# Mutating a minibinder against SdhE

The target is the FAD assembly factor SdhE.

Target sequence: MTHDLDITRKRLAMRSMRRGIKEMDLILSAFAKARLAEYDAEDLRTYEDLMEESDLDIYRWVSGQAEAPARFAPMVADISVLAEGLTRPRGD

Starting binder sequence: GPEEEERRRQRILKAIARGVVRGYKAFLRRLEREGASPRFQRNVRIIITALETLIENGNLTARQIARLLIMNLRAFVAVVEDALQ

Modelled complex:
């Protein structure tokens, strides 16, 4: 009984965290559209694993604030190139 | 002036990046000939593609190019270190 509520609360807390990092939703949606067709099945599995990481960690890696784990480093480098084009303020 | 210095820095950094791409491709050809693991080869291909995408982007400042180049090189080191374990 209480475990079901705890699972629900945890899921909702994770959704709230995702809402707090709007840039990552934009970046990852654009990346999926632009690049994932070129990934083979093993690389898509690795991407699925990357999406299991918290949005805050992914943001830190993509922005260069922290070093990505080795298994994700190539994809993070790939994402970061697209991210630089999407997250710069216009007219700056 | 400052705009010409900025364009010069961009050209120099992209020339370096193109040299790195050539080195990565030579390394990948060696990996293919030696039958390195499919995972290792895939990781190097992703790194090459990311760097080629950086080179083709005409809207990056020199600072952005330098940062992305450094991230790419660090990813390569991480991939090589992982493969040696």
């Amino acid at each position: 009984m209480t475990h079901d509520l705890d699972i629900t609360r945890k899921r909702l807390a994770m959704r709230s965290m995702r809402r707090g990092i709007k840039e990552m939703d934009l970046i990852l949606s654009a990346f999926a559209k632009a690049r994932l067709a070129e990934y083979d099945a093993e690389d898509l599995r690795t991407y699925e694993d990357l999406m299991e990481e918290s949005d805050l960690d992914i943001y830190r890696w993509v922005s260069g604030q922290a070093e990505a784990p080795a298994r994700f480093a190539p994809m993070v480098a790939d994402i970061s190139v697209l991210a630089e084009g999407l997250t710069r303020p216009r007219g700056d | 002036g400052p705009e010409e210095e900025e364009r010069r820095r961009q050209r120099i950094l992209k020339a370096i990046a193109r040299g790195v791409v050539r080195g990565y491709k030579a390394f990948l050809r060696r990996l293919e000939r030696e039958g390195a693991s499919p995972r290792f080869q895939r990781n190097v291909r992703i790194i090459i593609t990311a760097l080629e995408t950086l080179i083709e982007n005409g809207n990056l400042t020199a600072r952005q190019i330098a940062r992305l180049l450094i991230m790419n090189l660090r990813a390569f080191v991480a991939v090589v270190e992982d493969a040696l374990q």

All structures and outcomes described here were predicted by computation, and none was measured.

## 1. Arg39Ala

Arg39, in helix 2 of the starting binder, only grazed target Arg71. The Arg39Ala mutation severely compromised predicted affinity, so the starting design remained the current lead.

The mutant could not be placed reliably on the target. So faint a contact does not explain the loss, although the arginine's charge may have helped attract the acidic target surface.

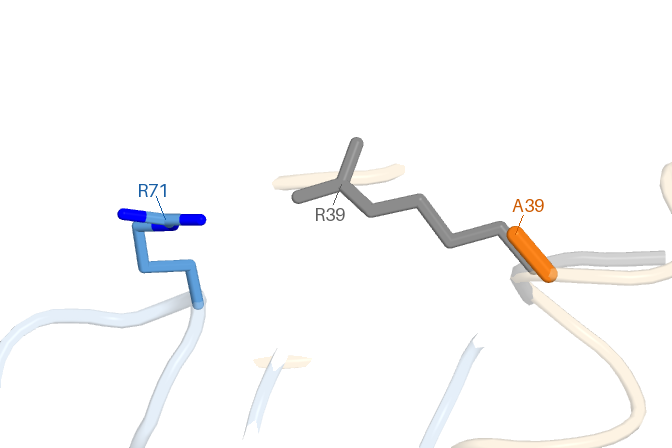
Arg39Ala overlaid on the earlier pose near target Arg71, with the old side chain in gray, the new one in orange and the target residue in blue. Here and below, any dashes link polar atoms that lie close in one sampled model; some don't hold up in repeat predictions, and the text doesn't count them.

## 2. Met71Lys

Met71, in binder helix 3, rested against target Gly64 and Ser80. Introduced into this binder, Met71Lys was a large improvement for predicted binding, and the mutant became the current lead.

The lysine hydrogen-bonded to the backbone of target Trp61 and Val62 and to Ser80, which it also lay against. Binder Arg67 lost its hydrogen bond to the backbone of target Ser63. Backbone carbonyls at the end of a helix often lack partners, so an ammonium group on a long, flexible side chain probably suited this site.

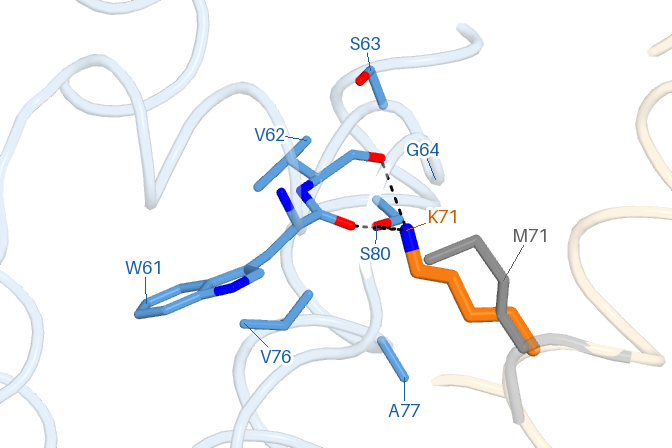
Met71Lys among target Trp61, Val62, Gly64 and Ser80.

## 3. Ala50Ser

Ala50, in binder helix 2, lay against target Asp78. Ala50Ser was predicted to make the design bind better, and it joined Lys71 in the current lead.

Serine kept the contact and added a hydrogen bond to Asp78. The likely benefit was a donor for the carboxylate at little cost in bulk.

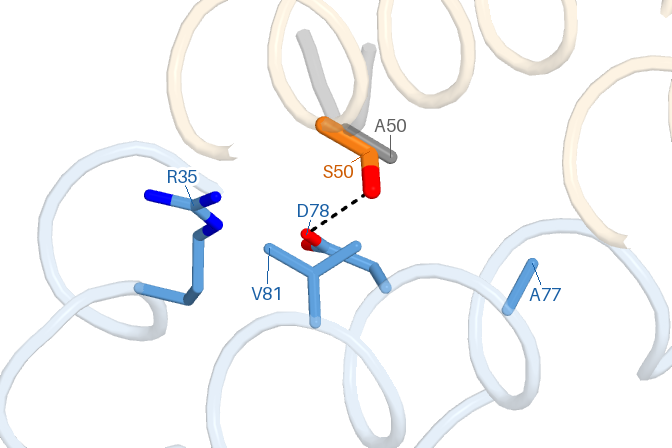
Ala50Ser with target Arg35, Ala77, Asp78 and Val81.

## 4. Arg74Lys

Arg74, in binder helix 3, formed a salt bridge with target Glu67. The binder bearing Arg74Lys was predicted to perform like the current lead, which stayed in place.

Lysine only just reached Glu67. Losing the bridge at no clear cost suggested that it contributed little.

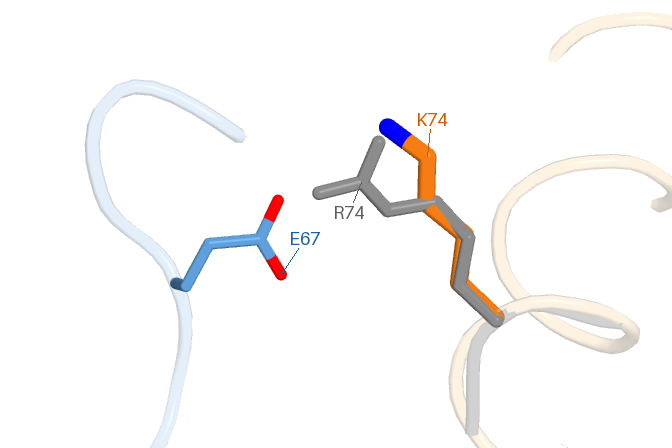
Arg74Lys beside target Glu67.

## 5. Glu6Asp, Ile46Met, Ser50Ala and Lys71Phe

Binder Glu6, in helix 1, had no lasting target contact, while Ile46, in helix 2, touched target Pro74 and Met75. Binder Ser50 hydrogen-bonded to target Asp78, and Lys71 to target Trp61, Val62 and Ser80. Against the target, the form with all four mutations was predicted to perform far worse than the current lead, and it was dropped.

Phe71 lay against target Gly64, Val76 and Ser80, and Ala50 against Ala77 and Asp78, both without the former hydrogen bonds. Asp6 stayed out of contact. Met46 additionally reached target Tyr39 and Asp43, binder Arg42 gained a salt bridge to target Glu42, and binder Asp82 met target Ala70. The lost hydrogen bonds plausibly outweighed these gains, although no mutation's share was isolated.

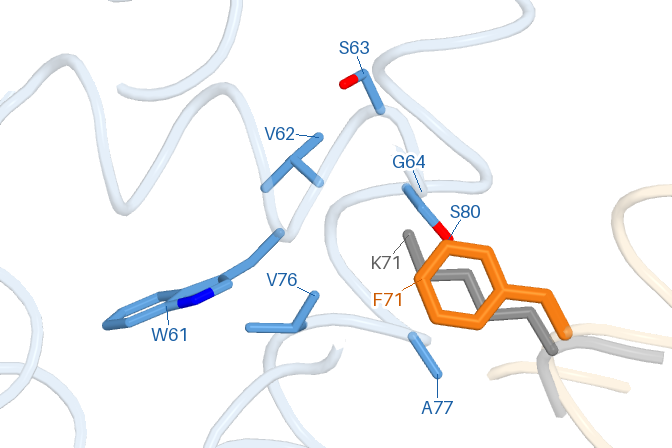
Lys71Phe among target Trp61, Val62, Gly64, Val76 and Ser80.

## 6. Arg42Asn

Arg42, in binder helix 2, formed salt bridges with target Asp40 and Asp43 and leaned on target Glu42. Arg42Asn left the binder's predicted hold much looser than that of the current lead and was discarded.

No dependable binding arrangement emerged. Short, neutral asparagine presumably could not replace a long, positive side chain at this acidic patch.

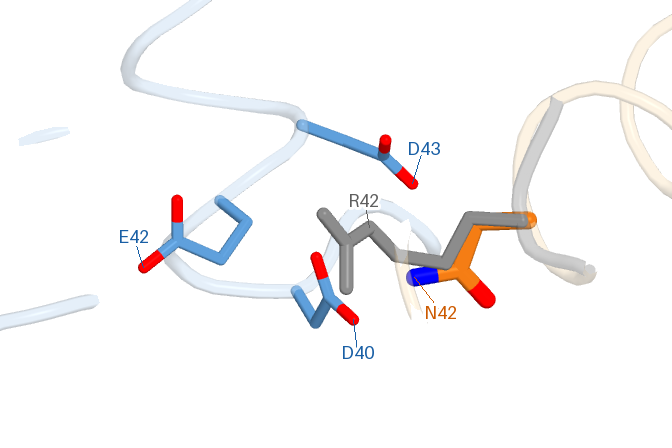
Arg42Asn overlaid on the earlier pose, with target Asp40, Glu42 and Asp43.

## 7. Arg42Met, Ile46Val and Ile47Phe

In binder helix 2, Arg42 engaged the acidic patch, Ile46 touched target Pro74 and Met75, and Ile47 also met Pro74. Together, the mutations compromised predicted affinity, and none was kept.

The binder adopted a different pose, with Met42 against target Tyr59, Val46 against target Ile21, Leu56 and Tyr59, and Phe47 against Leu56. Removing the charge while reshaping the hydrophobic face may have favored another surface, but the individual effects could not be separated.

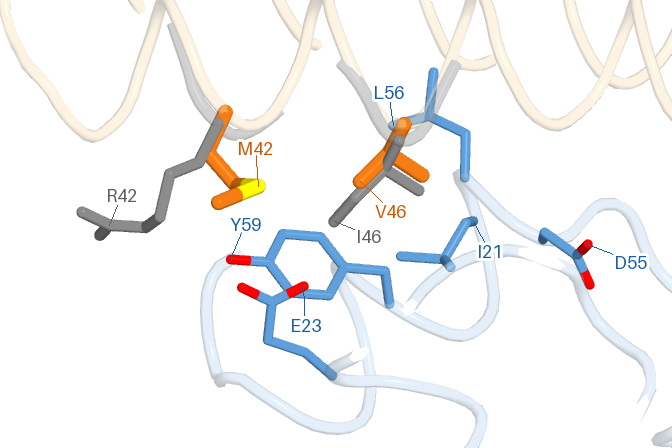
Ile46Val and Arg42Met, with the old binder overlaid on the new pose near target Ile21, Leu56 and Tyr59.

## 8. Asp82Glu

Asp82, in binder helix 3, had no persistent partner on the target. Introduced into this binder, Asp82Glu was a neutral change for predicted binding and was not adopted.

Glutamate found no partner either. Keeping the charge while adding a little length probably changed nothing important.

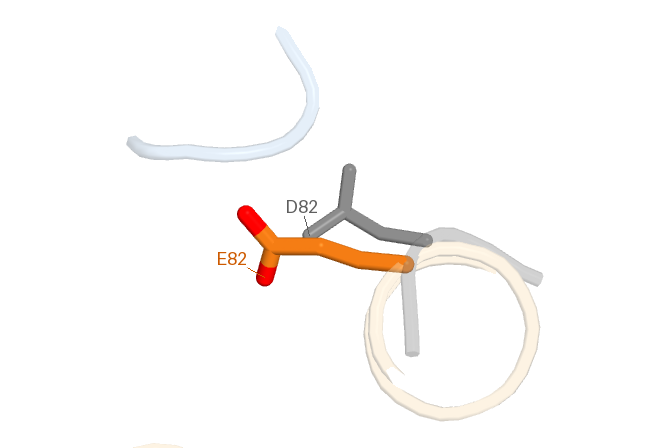
Asp82Glu, with no target residue close enough to be drawn.

## 9. Phe40Leu, Arg63Gln, Arg74Lys and Asp82Glu

Binder Phe40 in helix 2, like Arg63 and Asp82 in helix 3, lacked stable target contacts, whereas Arg74 paired with target Glu67. The combination was predicted to make the design bind better, and all four mutations entered the current lead.

Lys74 retained the salt bridge this time, Glu82 brushed target Arg71, and Leu40 and Gln63 stayed off the interface. These contacts do not explain the gain. Since Arg74Lys and Asp82Glu had each been neutral alone, it may have come from Phe40Leu, Arg63Gln or a joint effect.

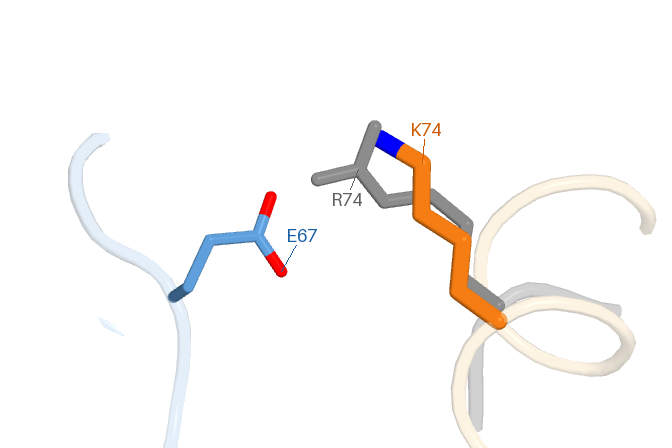
Arg74Lys with target Glu67.

## 10. Gly58Glu

Gly58 sat in the loop between binder helices 2 and 3, without a regular target contact. The binder bearing Gly58Glu performed like the current lead in the predictions and did not replace it.

Glutamate also stayed clear of the target, and the loop apparently had room for a side chain here.

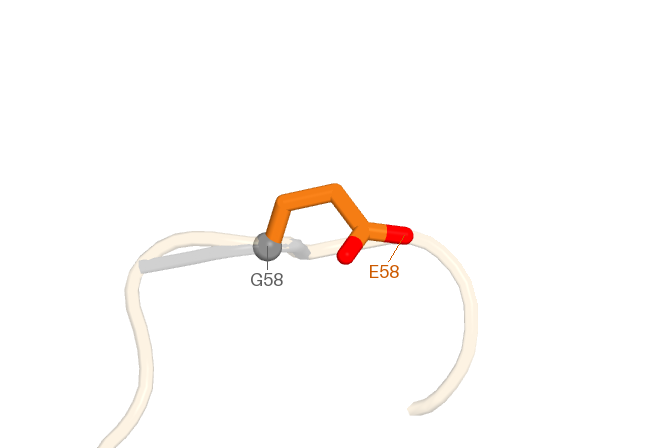
Gly58Glu, with no target residue within drawing range.

## 11. Ala15Arg

Ala15, in binder helix 1, made no sustained contact with SdhE. Against the target, the Ala15Arg form was predicted to perform on a par with the current lead, and it was set aside.

Arginine likewise found no partner, probably because helix 1 lay outside the binding face. A new contact between binder Glu82 and target Ala70 brought no evident benefit.

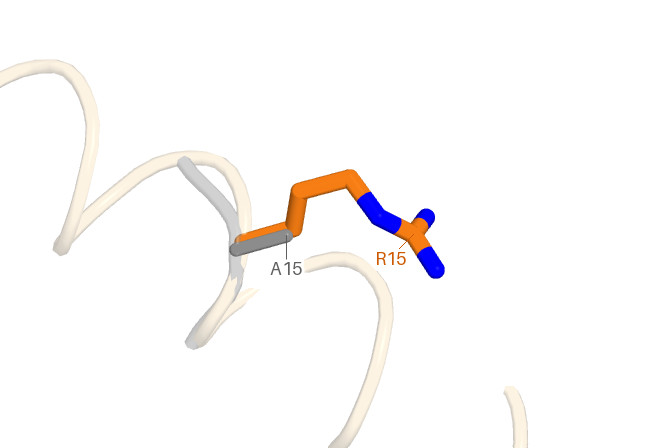
Ala15Arg, with no target residue near enough to show.

## 12. Thr53Glu, Arg67Glu, Leu68Phe and Val79Ile

Thr53, in binder helix 2, hydrogen-bonded to target Arg35 and touched Val81. In helix 3, Arg67 formed a salt bridge with target Glu84, Leu68 nestled against target Ser80, Val81 and Glu84, and Val79 met target Pro74. The four mutations left the predicted hold far looser than that of the current lead and were rejected.

The mutant had no trustworthy placement on the target. Glu67 may have repelled target Glu84, and the larger side chains may have crowded the interface, but neither cause was tested alone.

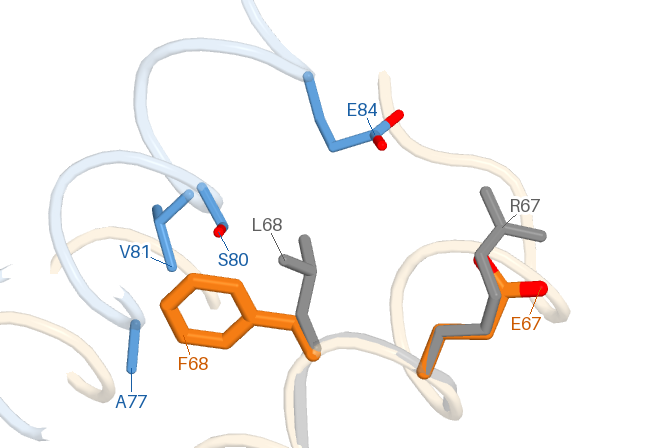
Leu68Phe and Arg67Glu overlaid on the earlier pose, with target Ala77, Ser80, Val81 and Glu84.

## 13. Thr61Arg

Thr61, in the binder loop before helix 3, did not consistently touch the target. The Thr61Arg mutation spared predicted affinity without improving it, so the current lead stood.

Arginine reached target Pro89. A contact with this loop near the target's end was perhaps too peripheral to matter.

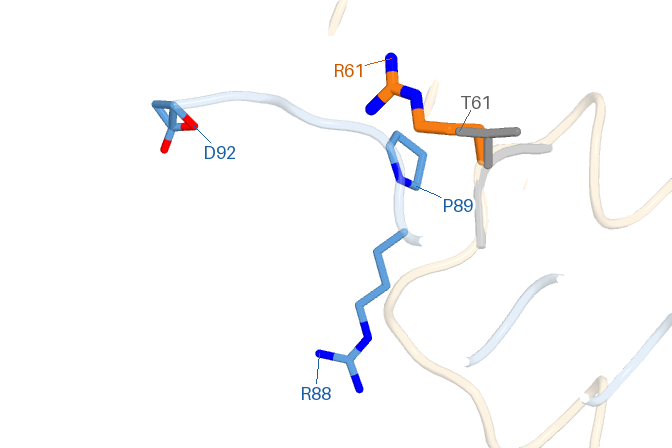
Thr61Arg with target Arg88, Pro89 and Asp92.

## 14. Asn59Tyr

Asn59, in the same binder loop, made glancing contact with target Arg88. Introduced into this binder, Asn59Tyr was a major setback for predicted binding and was not retained.

Tyrosine also only skimmed Arg88. Elsewhere, binder Thr53 lost its hydrogen bond to target Arg35, while binder Ile46 gained contact with target Asp78. The local contact does not explain the loss, but asparagine adopts turn conformations less favorable for tyrosine, so the loop may have been strained.

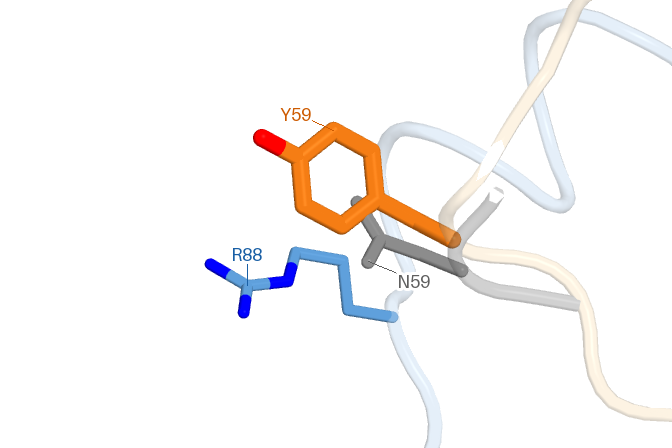
Asn59Tyr beside target Arg88.

## 15. Leu60Trp, Leu68Thr and Ala75Phe

Leu60, in the binder loop, rested on target Glu84. In helix 3, Leu68 touched target Ser80, Val81 and Glu84, and Ala75 touched target Ala73. The mutations were predicted to make the design bind far worse, leaving the current lead unchanged.

No convincing complex was obtained. The aromatic rings may have been too large, and threonine too short and polar to replace leucine, though the blame could not be assigned to any one.

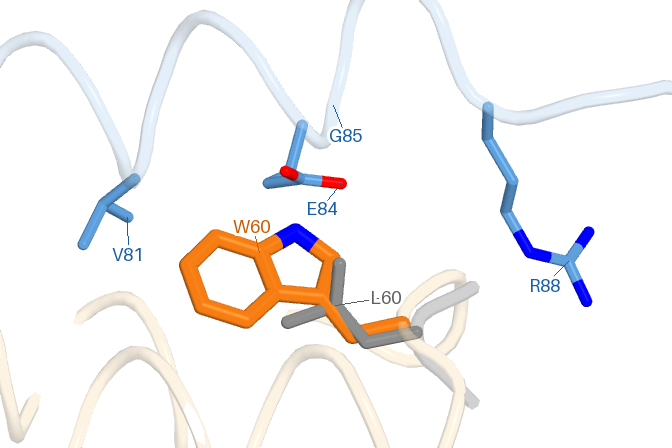
Leu60Trp overlaid on the earlier pose, with target Val81, Glu84, Gly85 and Arg88.

## 16. Tyr24Leu, Asn57Ser and Gly58Glu

Binder Tyr24 in helix 1 and Gly58 in the loop had no lasting target contacts, while neighboring Asn57 grazed target Gly85. The binder bearing all three mutations was predicted to outperform the current lead and took its place.

Ser57 still grazed Gly85, and Leu24 and Glu58 remained unengaged. Binder Thr49 gained contact with target Arg35, while Ser50 lost its hydrogen bond to target Asp78. These shifts do not clearly explain the gain. Gly58Glu had been neutral alone, so the other mutations, with or without it, may have adjusted the binder's fold.

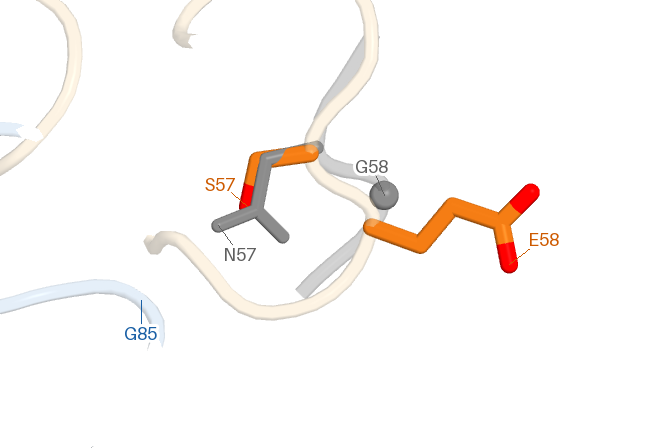
Asn57Ser and Gly58Glu near target Gly85.

## The resulting design

Mutant 16 was the best design overall, with far better predicted binding than the start and a confidently modelled interface. It carried Tyr24Leu, Phe40Leu, Ala50Ser, Asn57Ser, Gly58Glu, Arg63Gln, Met71Lys, Arg74Lys and Asp82Glu.

Final binder sequence: GPEEEERRRQRILKAIARGVVRGLKAFLRRLEREGASPRLQRNVRIIITSLETLIESENLTAQQIARLLIKNLKAFVAVVEEALQ

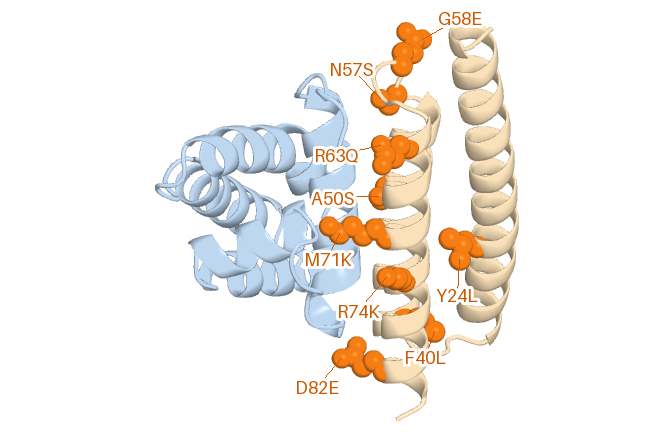
The final complex, with the target in pale blue, the binder in pale orange and side chains that differ from the start as orange spheres.

## What SdhE wants from a binder

The predictions favored an interface built on binder helices 2 and 3, with long, positive side chains at key sites: Lys71 for target Ser80 and the backbone of Trp61 and Val62, and Arg42 for the acidic patch around target Asp43. Binder Arg39 also mattered despite its scant contact. Serine was preferred to alanine at position 50, opposite target Asp78, although its hydrogen bond did not persist.

The favored designs kept aliphatic side chains at binder positions 46, 47, 75 and 79 around target Pro74, and at 54 and 68 against target Val81. They also kept polar partners: binder Thr53 for target Arg35, and binder Gln64 and Arg67 for target Glu84. These positions were changed only in groups or not at all, so their individual needs are less certain.

The predictions argued against replacing Arg39 or Arg42 with short neutral residues, placing tyrosine at loop position 59, and combinations that put aromatic bulk or negative charge into the binding face. Single mutations at binder positions 15, 58, 61, 74 and 82 were tolerated, but none alone improved predicted binding.